# Side-chain recognition between a minibinder and ribosomal protein uL24

The starting design was an 88-residue minibinder that laid one strand and one helix against large ribosomal subunit protein uL24 from Gammaproteobacteria. Nothing here was measured; all structures and outcomes are computed predictions.

Target sequence: MNRIKKGDEVIIIAGKNKGNTGTVESVKDDRVVITGQNLVTKHIKGNPMTGETGGLIKKEAAIHTSNVMLVEDGKGVRVGFRDEAGKKVRFSKKSGATI

Starting binder sequence: SLYDFFLEAARKEGGEPENVFVEENYGFARYPDGRILIFVKKHNRPPVVFESSSPEWAKLSREQTLELAKRAIRMVKRVLKEMDEELQ

The two are predicted to dock like this:
Amino acid sequence: MNRIKKGDEVIIIAGKNKGNTGTVESVKDDRVVITGQNLVTKHIKGNPMTGETGGLIKKEAAIHTSNVMLVEDGKGVRVGFRDEAGKKVRFSKKSGATI
Amino acid sequence: SLYDFFLEAARKEGGEPENVFVEENYGFARYPDGRILIFVKKHNRPPVVFESSSPEWAKLSREQTLELAKRAIRMVKRVLKEMDEELQ
Repeated sequence: MNRIKKGDEVIIIAGKNKGNTGTVESVKDDRVVITGQNLVTKHIKGNPMTGETGGLIKKEAAIHTSNVMLVEDGKGVRVGFRDEAGKKVRFSKKSGATI
Repeated sequence: SLYDFFLEAARKEGGEPENVFVEENYGFARYPDGRILIFVKKHNRPPVVFESSSPEWAKLSREQTLELAKRAIRMVKRVLKEMDEELQ
């Protein structure tokens, strides 16, 4: 069971994006993509031969999972894992609630 | 509707658009000043994924706008996929 899952609300705790929150769009290995966060911009030069327009493409770059925390009640929380009815679940170490 | 979702996003980003088109989970908006924006629906948030501007786009017909939208969305999909492969 992964600490951070698709659909989680997370806060970035390090780097230039510190303090920003967002929803996890995808998780791969030890990296996460957060919708609207850690944007990179690629300038596209148009192509007159094909009629393609130029402009700016914006995309979220992945962030290492060690730099994010799950958000509970507007604050970053640490998570733990425990057995409930024979099934491992994730819980907030702050509130004790299964999340 | 998905159209209403992108219309509201376009209004929030740039005021009243002249045309809005939807293709799958992508939205396209053209504005009176010749600006265009492309959005993608992710969860309940439509981040802007492309922006561009040209004076000639201020005076497009609806059909011309649709053709521009199809071209732009196709290019955006291609580049975003390439960036995904590079960023891994």

The binder's fourth strand paired with a target strand, with backbone hydrogen bonds from Val49 and Glu51 to target Lys58 and Leu56. Between them, Phe50 lay across target Gly54 to Ile57. The binder's third helix covered target Ile44 and Ile57, flanked by salt bridges from Arg78 to target Glu52 and from Asp84 to target Lys59. Below, residues belong to the binder unless marked as the target's.

## Trial 1: p.Phe50Gln/p.Val76Phe

The p.Phe50Gln/p.Val76Phe design ranked lower than the start. Gln50 hydrogen-bonded to the backbone of target Gly54 but covered less of the strand than the ring had. Phe76, on the third helix, pressed against target Ile57, apparently without compensating. Binder Lys42 also lost its salt bridges.

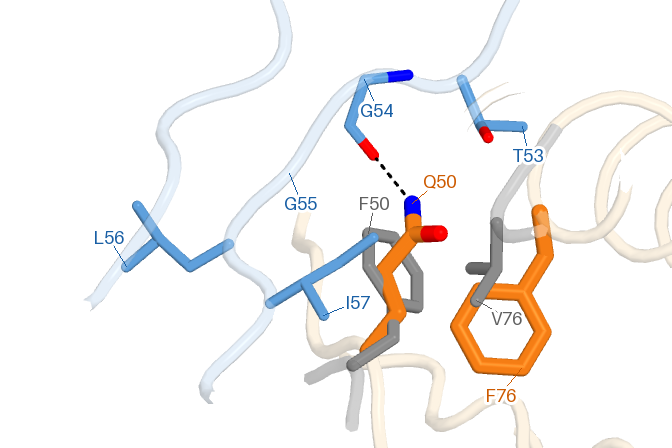
The p.Phe50Gln/p.Val76Phe substitutions beside target Thr53 to Ile57, with old side chains gray, new ones orange and target residues blue. Dashes in these pictures mark polar contacts in a single prediction; the text goes by what most predictions agree on, which may be fewer bonds.

## Trial 2: p.Ser52His

On the fourth strand, p.Ser52His was predicted to be tolerated but brought no gain, and was not kept. Serine's hydrogen bond to the backbone of target Gly54 gave way to one with target Thr53, and histidine added surface contact along that loop.

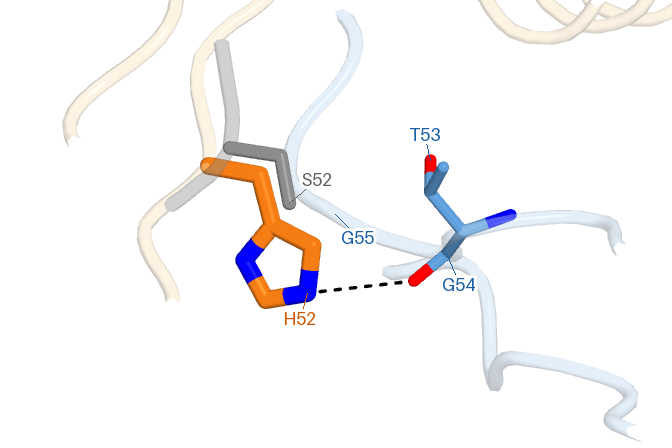
The p.Ser52His substitution beside target Thr53, Gly54 and Gly55.

## Trial 3: p.Glu51Tyr

With p.Glu51Tyr the ranking hardly moved, and the start remained the running best. Tyrosine gave up the salt bridge to target Lys58 but preserved the backbone bond to target Leu56, suggesting that the main chain mattered more here than the charge.

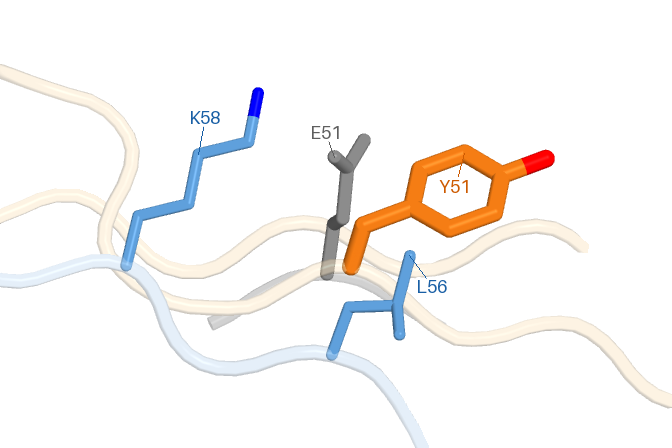
The p.Glu51Tyr substitution with target Leu56 and Lys58.

## Trial 4: p.Gln88Asn

At the C-terminus, p.Gln88Asn ranked higher and became the running best. Glutamine had only grazed target Lys28, whereas asparagine hydrogen-bonded to the backbone of target Ala62. The shorter amide may have seated the end of the helix better, since Met83 also reached target Ile57.

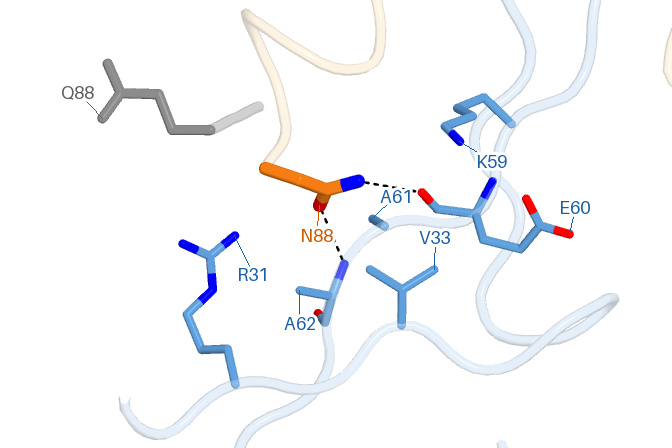
The p.Gln88Asn substitution among target Arg31, Val33 and Lys59 to Ala62.

## Trial 5: p.Glu51Leu/p.Met75Lys/p.Leu80Gln/p.Leu87Asp

The set p.Glu51Leu/p.Met75Lys/p.Leu80Gln/p.Leu87Asp was predicted to be severely damaging. Leu51 kept the strand pairing without the salt bridge, and Lys75 paired with target Glu52. Further along the third helix, Gln80 drew away from target Ile57 and Lys59, and Asp87 lost target Val40. Replacing two packed leucines with polar residues plausibly contributed.

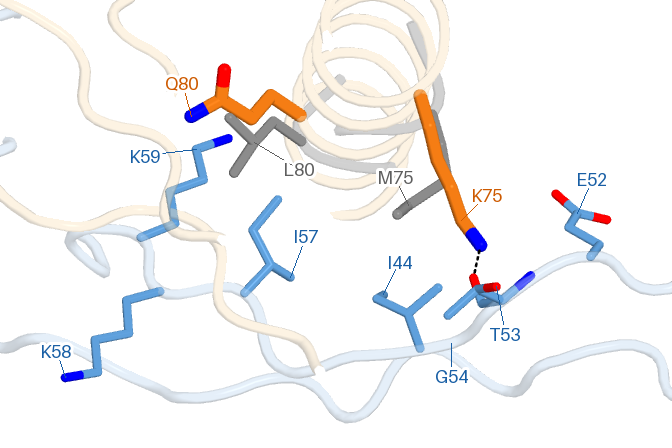
The p.Met75Lys/p.Leu80Gln substitutions near target Ile44, Glu52, Ile57 and Lys59.

## Trial 6: p.Val49Phe/p.Trp57Phe/p.Met83Ile/p.Asp84Asn

Combining p.Val49Phe/p.Trp57Phe/p.Met83Ile/p.Asp84Asn gave a design that ranked far lower. Phe49 added contact with target Lys58, while Ile83 and the second helix's Phe57 retained their partners. Neutral Asn84 lost the salt bridge to target Lys59, a likely cost that this trial did not isolate.

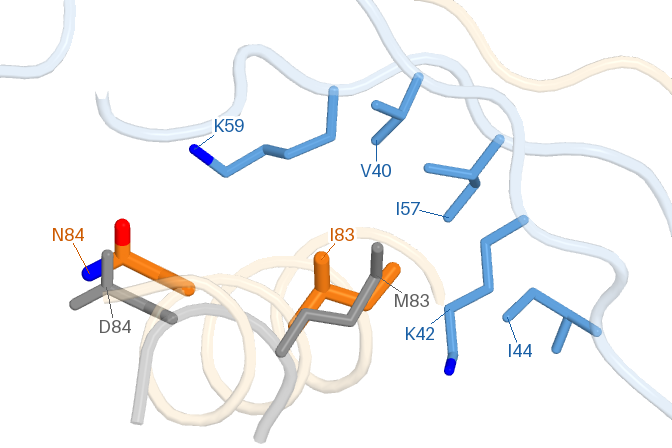
The p.Met83Ile/p.Asp84Asn substitutions with target Lys42, Ile57 and Lys59.

## Trial 7: p.Glu51Gln/p.Ser52Ala/p.Arg78Gly/p.Asn88Ile

Together, p.Glu51Gln/p.Ser52Ala/p.Arg78Gly/p.Asn88Ile were expected to hurt greatly. They removed salt bridges to target Lys58 and Glu52 and hydrogen bonds to target Gly54 and Ala62, with Ile88 resting on target Lys28 instead. Glycine may also have loosened the third helix.

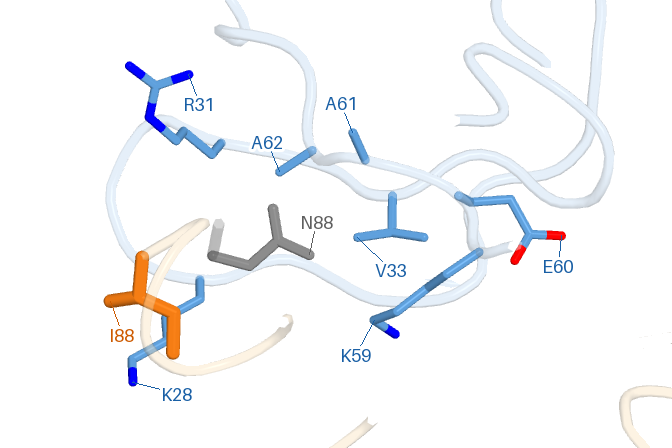
The p.Asn88Ile substitution near target Lys28, Val33 and Ala62.

## Trial 8: p.Val49Ile/p.Phe50Tyr/p.Thr65Ala/p.Leu87Glu

The p.Val49Ile/p.Phe50Tyr/p.Thr65Ala/p.Leu87Glu variant ranked lower than the running best. Ile49 maintained the strand pairing, and position 65 stayed off the interface. Tyr50 gained hydrogen bonds to target Thr53 and Gly54 but left target Leu56, while Glu87 exchanged target Val40 for a salt bridge to target Lys59. The new polar bonds seemingly did not repay the lost contacts.

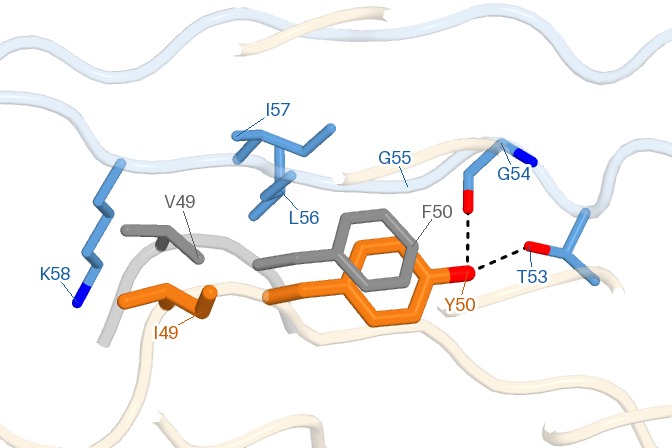
The p.Val49Ile/p.Phe50Tyr substitutions along target Thr53 to Lys58.

## Trial 9: p.Lys42Arg

On the third strand, p.Lys42Arg was predicted to destabilize the complex. Lysine had bridged target Glu25 and Glu60 while touching target Thr35; of these, arginine held only target Glu60. Neighboring contacts also shifted, so the broader guanidinium group probably fitted less well despite its equal charge.

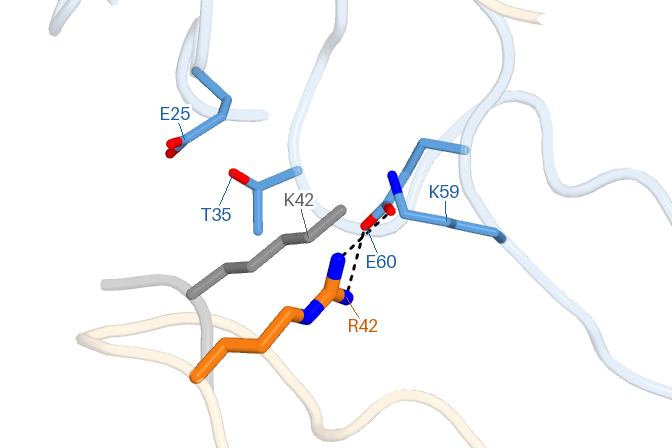
The p.Lys42Arg substitution among target Glu25, Thr35, Lys59 and Glu60.

## Trial 10: p.Val49Met/p.Val76Glu

A much lower rank followed p.Val49Met/p.Val76Glu. Met49 lost the backbone bond to target Lys58 that valine, isoleucine and phenylalanine, all good strand formers, had kept. Glu76 placed a charged side chain against nonpolar target Ile57. Either change could have been costly.

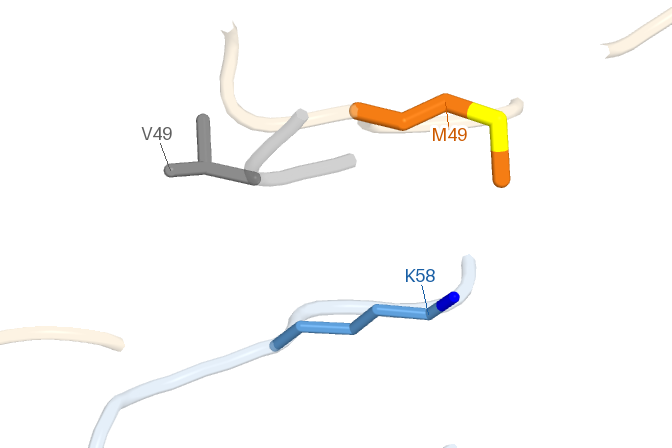
The p.Val49Met substitution opposite target Lys58.

## Trial 11: p.His43Arg/p.Pro47Val/p.Leu80Ile/p.Leu87Lys

The combination p.His43Arg/p.Pro47Val/p.Leu80Ile/p.Leu87Lys was predicted to be damaging. Loop residue Arg43 still met target Thr23, and position 47, on the fourth strand, shifted from target Thr35 to Gly36. The likelier costs lay on the helix, where Ile80 and Met83 lost target Ile57 and Lys87 approached the like charge of target Lys59.

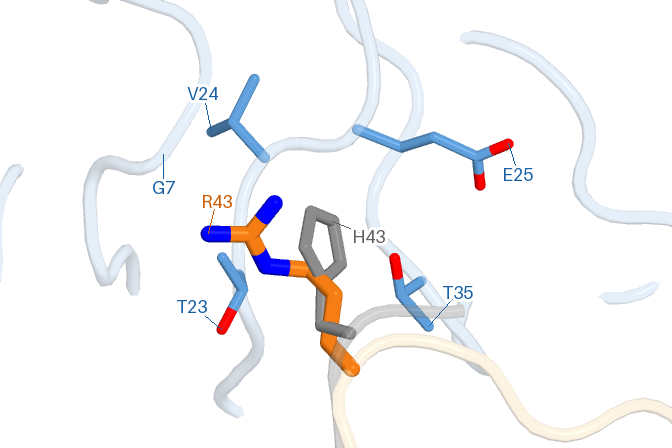
The p.His43Arg substitution near target Thr23, Glu25 and Thr35.

## Trial 12: p.Ser54Tyr/p.Arg71Ile

The pair p.Ser54Tyr/p.Arg71Ile was predicted to be advantageous and joined Asn88 in the running best. On the third helix, Ile71 replaced arginine's backbone bond to target Gly51 with packing against target Glu52. Phe50 and Val76 gained contacts too, suggesting a closer fit. Position 54, on the fourth strand, made no lasting contact before or after, though an indirect contribution remained possible.

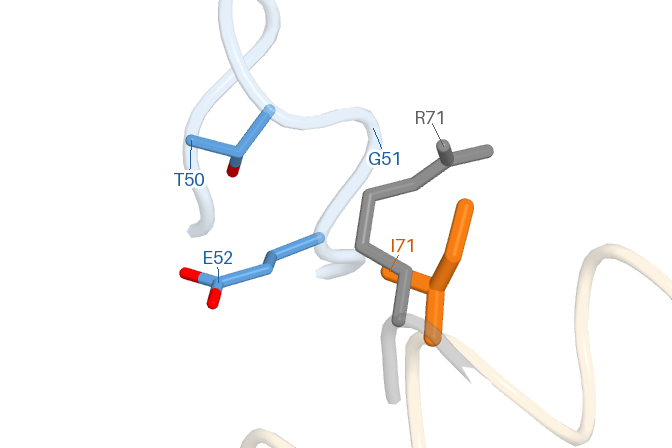
The p.Arg71Ile substitution beside target Thr50, Gly51 and Glu52.

## Trial 13: p.His43Asp/p.Pro47Leu/p.Trp57Tyr/p.Glu67Lys

Adding p.His43Asp/p.Pro47Leu/p.Trp57Tyr/p.Glu67Lys was predicted to stabilize the complex, and all four were carried forward. Asp43 stayed against target Thr23 and added a hydrogen bond to target Thr35, while Leu47 extended proline's contact to target Gly36. Tyr57 and the unchanged Ser52 both gained hydrogen bonds to target Thr53; Lys67 lay off the interface. Satisfying the threonine hydroxyls may explain the shared gain.

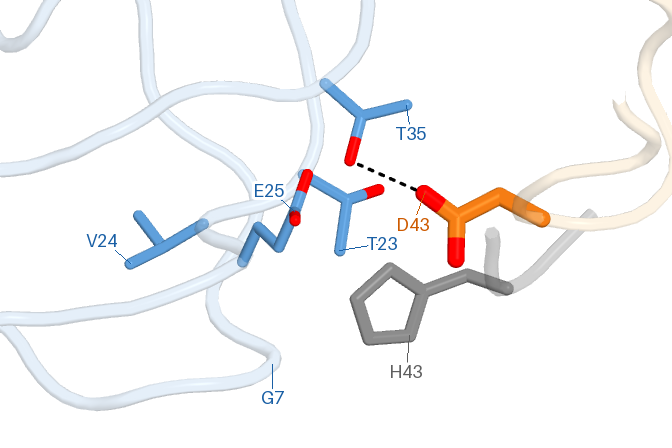
The p.His43Asp substitution near target Thr23, Glu25 and Thr35.

## Trial 14: p.Leu68Gln/p.Ile71Phe/p.Arg78Gln/p.Asp84Tyr

With p.Leu68Gln/p.Ile71Phe/p.Arg78Gln/p.Asp84Tyr on the third helix, the design ranked far lower. Phe71 still met target Glu52, and Gln68 hydrogen-bonded to target Thr53 as Ser52 and Tyr57 lost their bonds to it. Both salt bridges flanking the helix disappeared, a plausible source of the decline.

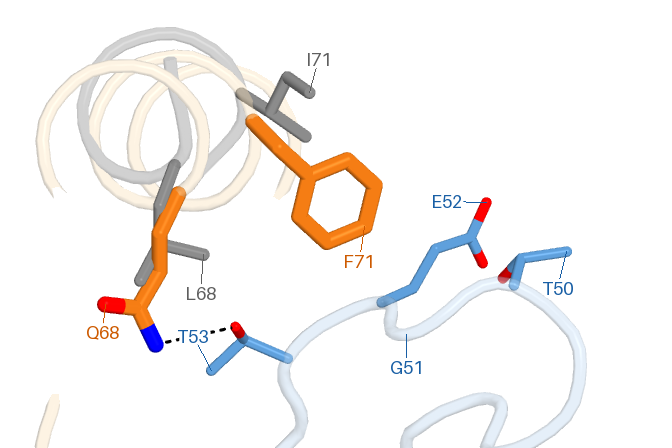
The p.Leu68Gln/p.Ile71Phe substitutions beside target Thr50 to Thr53.

## Trial 15: p.Val49Ile/p.Met75Tyr

The p.Val49Ile/p.Met75Tyr design ranked about level with the running best and was not adopted. Ile49 preserved the strand pairing. Tyr75 kept target Glu52 and also reached target Ile44 and the backbone of target Lys45. The contacts did not explain why these additions brought no gain.

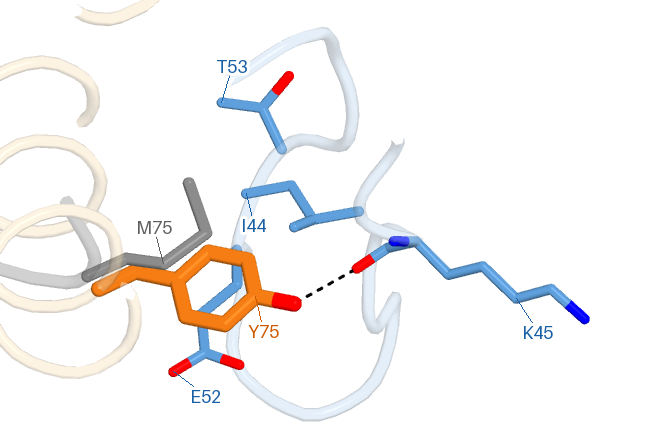
The p.Met75Tyr substitution among target Ile44, Lys45, Glu52 and Thr53.

## Trial 16: p.Tyr54Asn

Alone, p.Tyr54Asn was expected neither to help nor to hurt, so tyrosine stayed. The ring had merely brushed target Thr53 and Gly54, and asparagine made no persistent contact, consistent with a peripheral position.

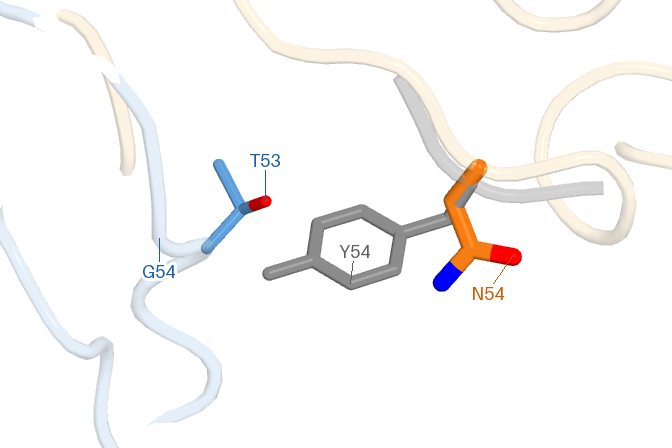
The p.Tyr54Asn substitution with target Thr53 and Gly54.

## Trial 17: p.Leu68Met/p.Ala72Gly

On the third helix, p.Leu68Met/p.Ala72Gly was predicted to be tolerated, without displacing the running best. Both positions eased away from target Thr53, and Ser52 lost its hydrogen bond to it. Those particular contacts therefore appeared dispensable.

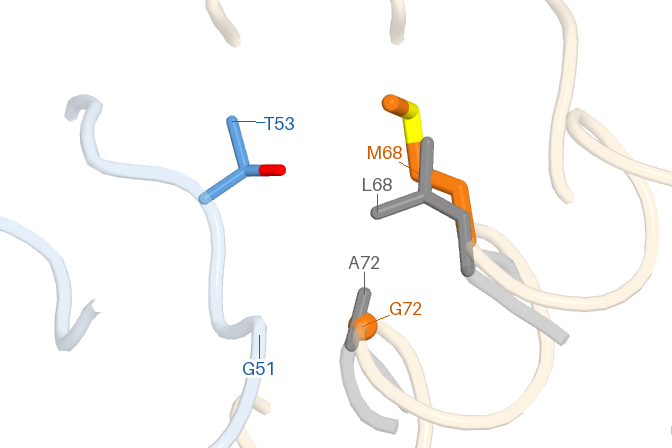
The p.Leu68Met/p.Ala72Gly substitutions near target Gly51 and Thr53.

## Trial 18: p.Tyr57Arg

The ranking was essentially unchanged by p.Tyr57Arg, which was not retained. Arginine kept a hydrogen bond to target Thr53 without the ring's packing, suggesting that an aromatic residue was not required.

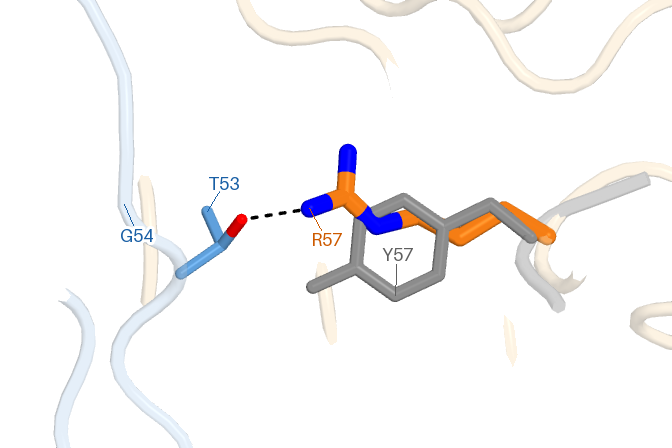
The p.Tyr57Arg substitution beside target Thr53 and Gly54.

## The final design

The best design came from trial 13 and carried p.His43Asp/p.Pro47Leu/p.Ser54Tyr/p.Trp57Tyr/p.Glu67Lys/p.Arg71Ile/p.Gln88Asn. It ranked far higher than the start, and its interface was predicted with confidence.

Final binder sequence: SLYDFFLEAARKEGGEPENVFVEENYGFARYPDGRILIFVKKDNRPLVVFESSYPEYAKLSREQTLKLAKIAIRMVKRVLKEMDEELN

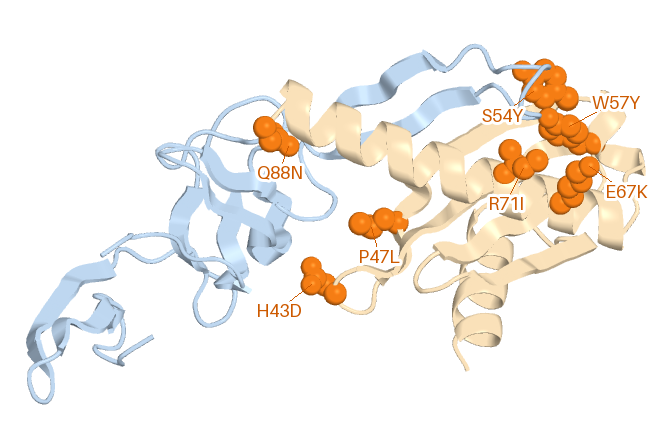
The final complex, with the target pale blue, the binder pale orange and side chains that differ from the start as orange spheres.

## What this target wants from a binder

The predictions favored a strand paired with target Leu56 and Lys58, with valine or isoleucine at 49 and phenylalanine at 50. Beside it, they favored a nonpolar helical face of Val76, Val79, Leu80, Met83 and Leu87 over target Val40, Ile44, Ile57 and Lys59. Complementary charges framed this core: Arg78 for target Glu52, Asp84 for target Lys59, and binder Lys42 for target Glu25 and Glu60.

The gains came at the margins. Asn88, bonding to the target backbone, was the only one isolated. Ile71 arrived with Tyr54, and Asp43, Leu47 and Tyr57 came in one group that offered packing and hydrogen bonds to target threonines. Positions 51, 52, 54 and 57 each tolerated a single replacement.

The predictions disfavored arginine at 42. They also disfavored combinations that broke the strand pairing, added polarity at 50, put polar or charged residues at 76, 80 or 87, or removed the helix's salt bridges, although individual costs within those combinations remained unresolved.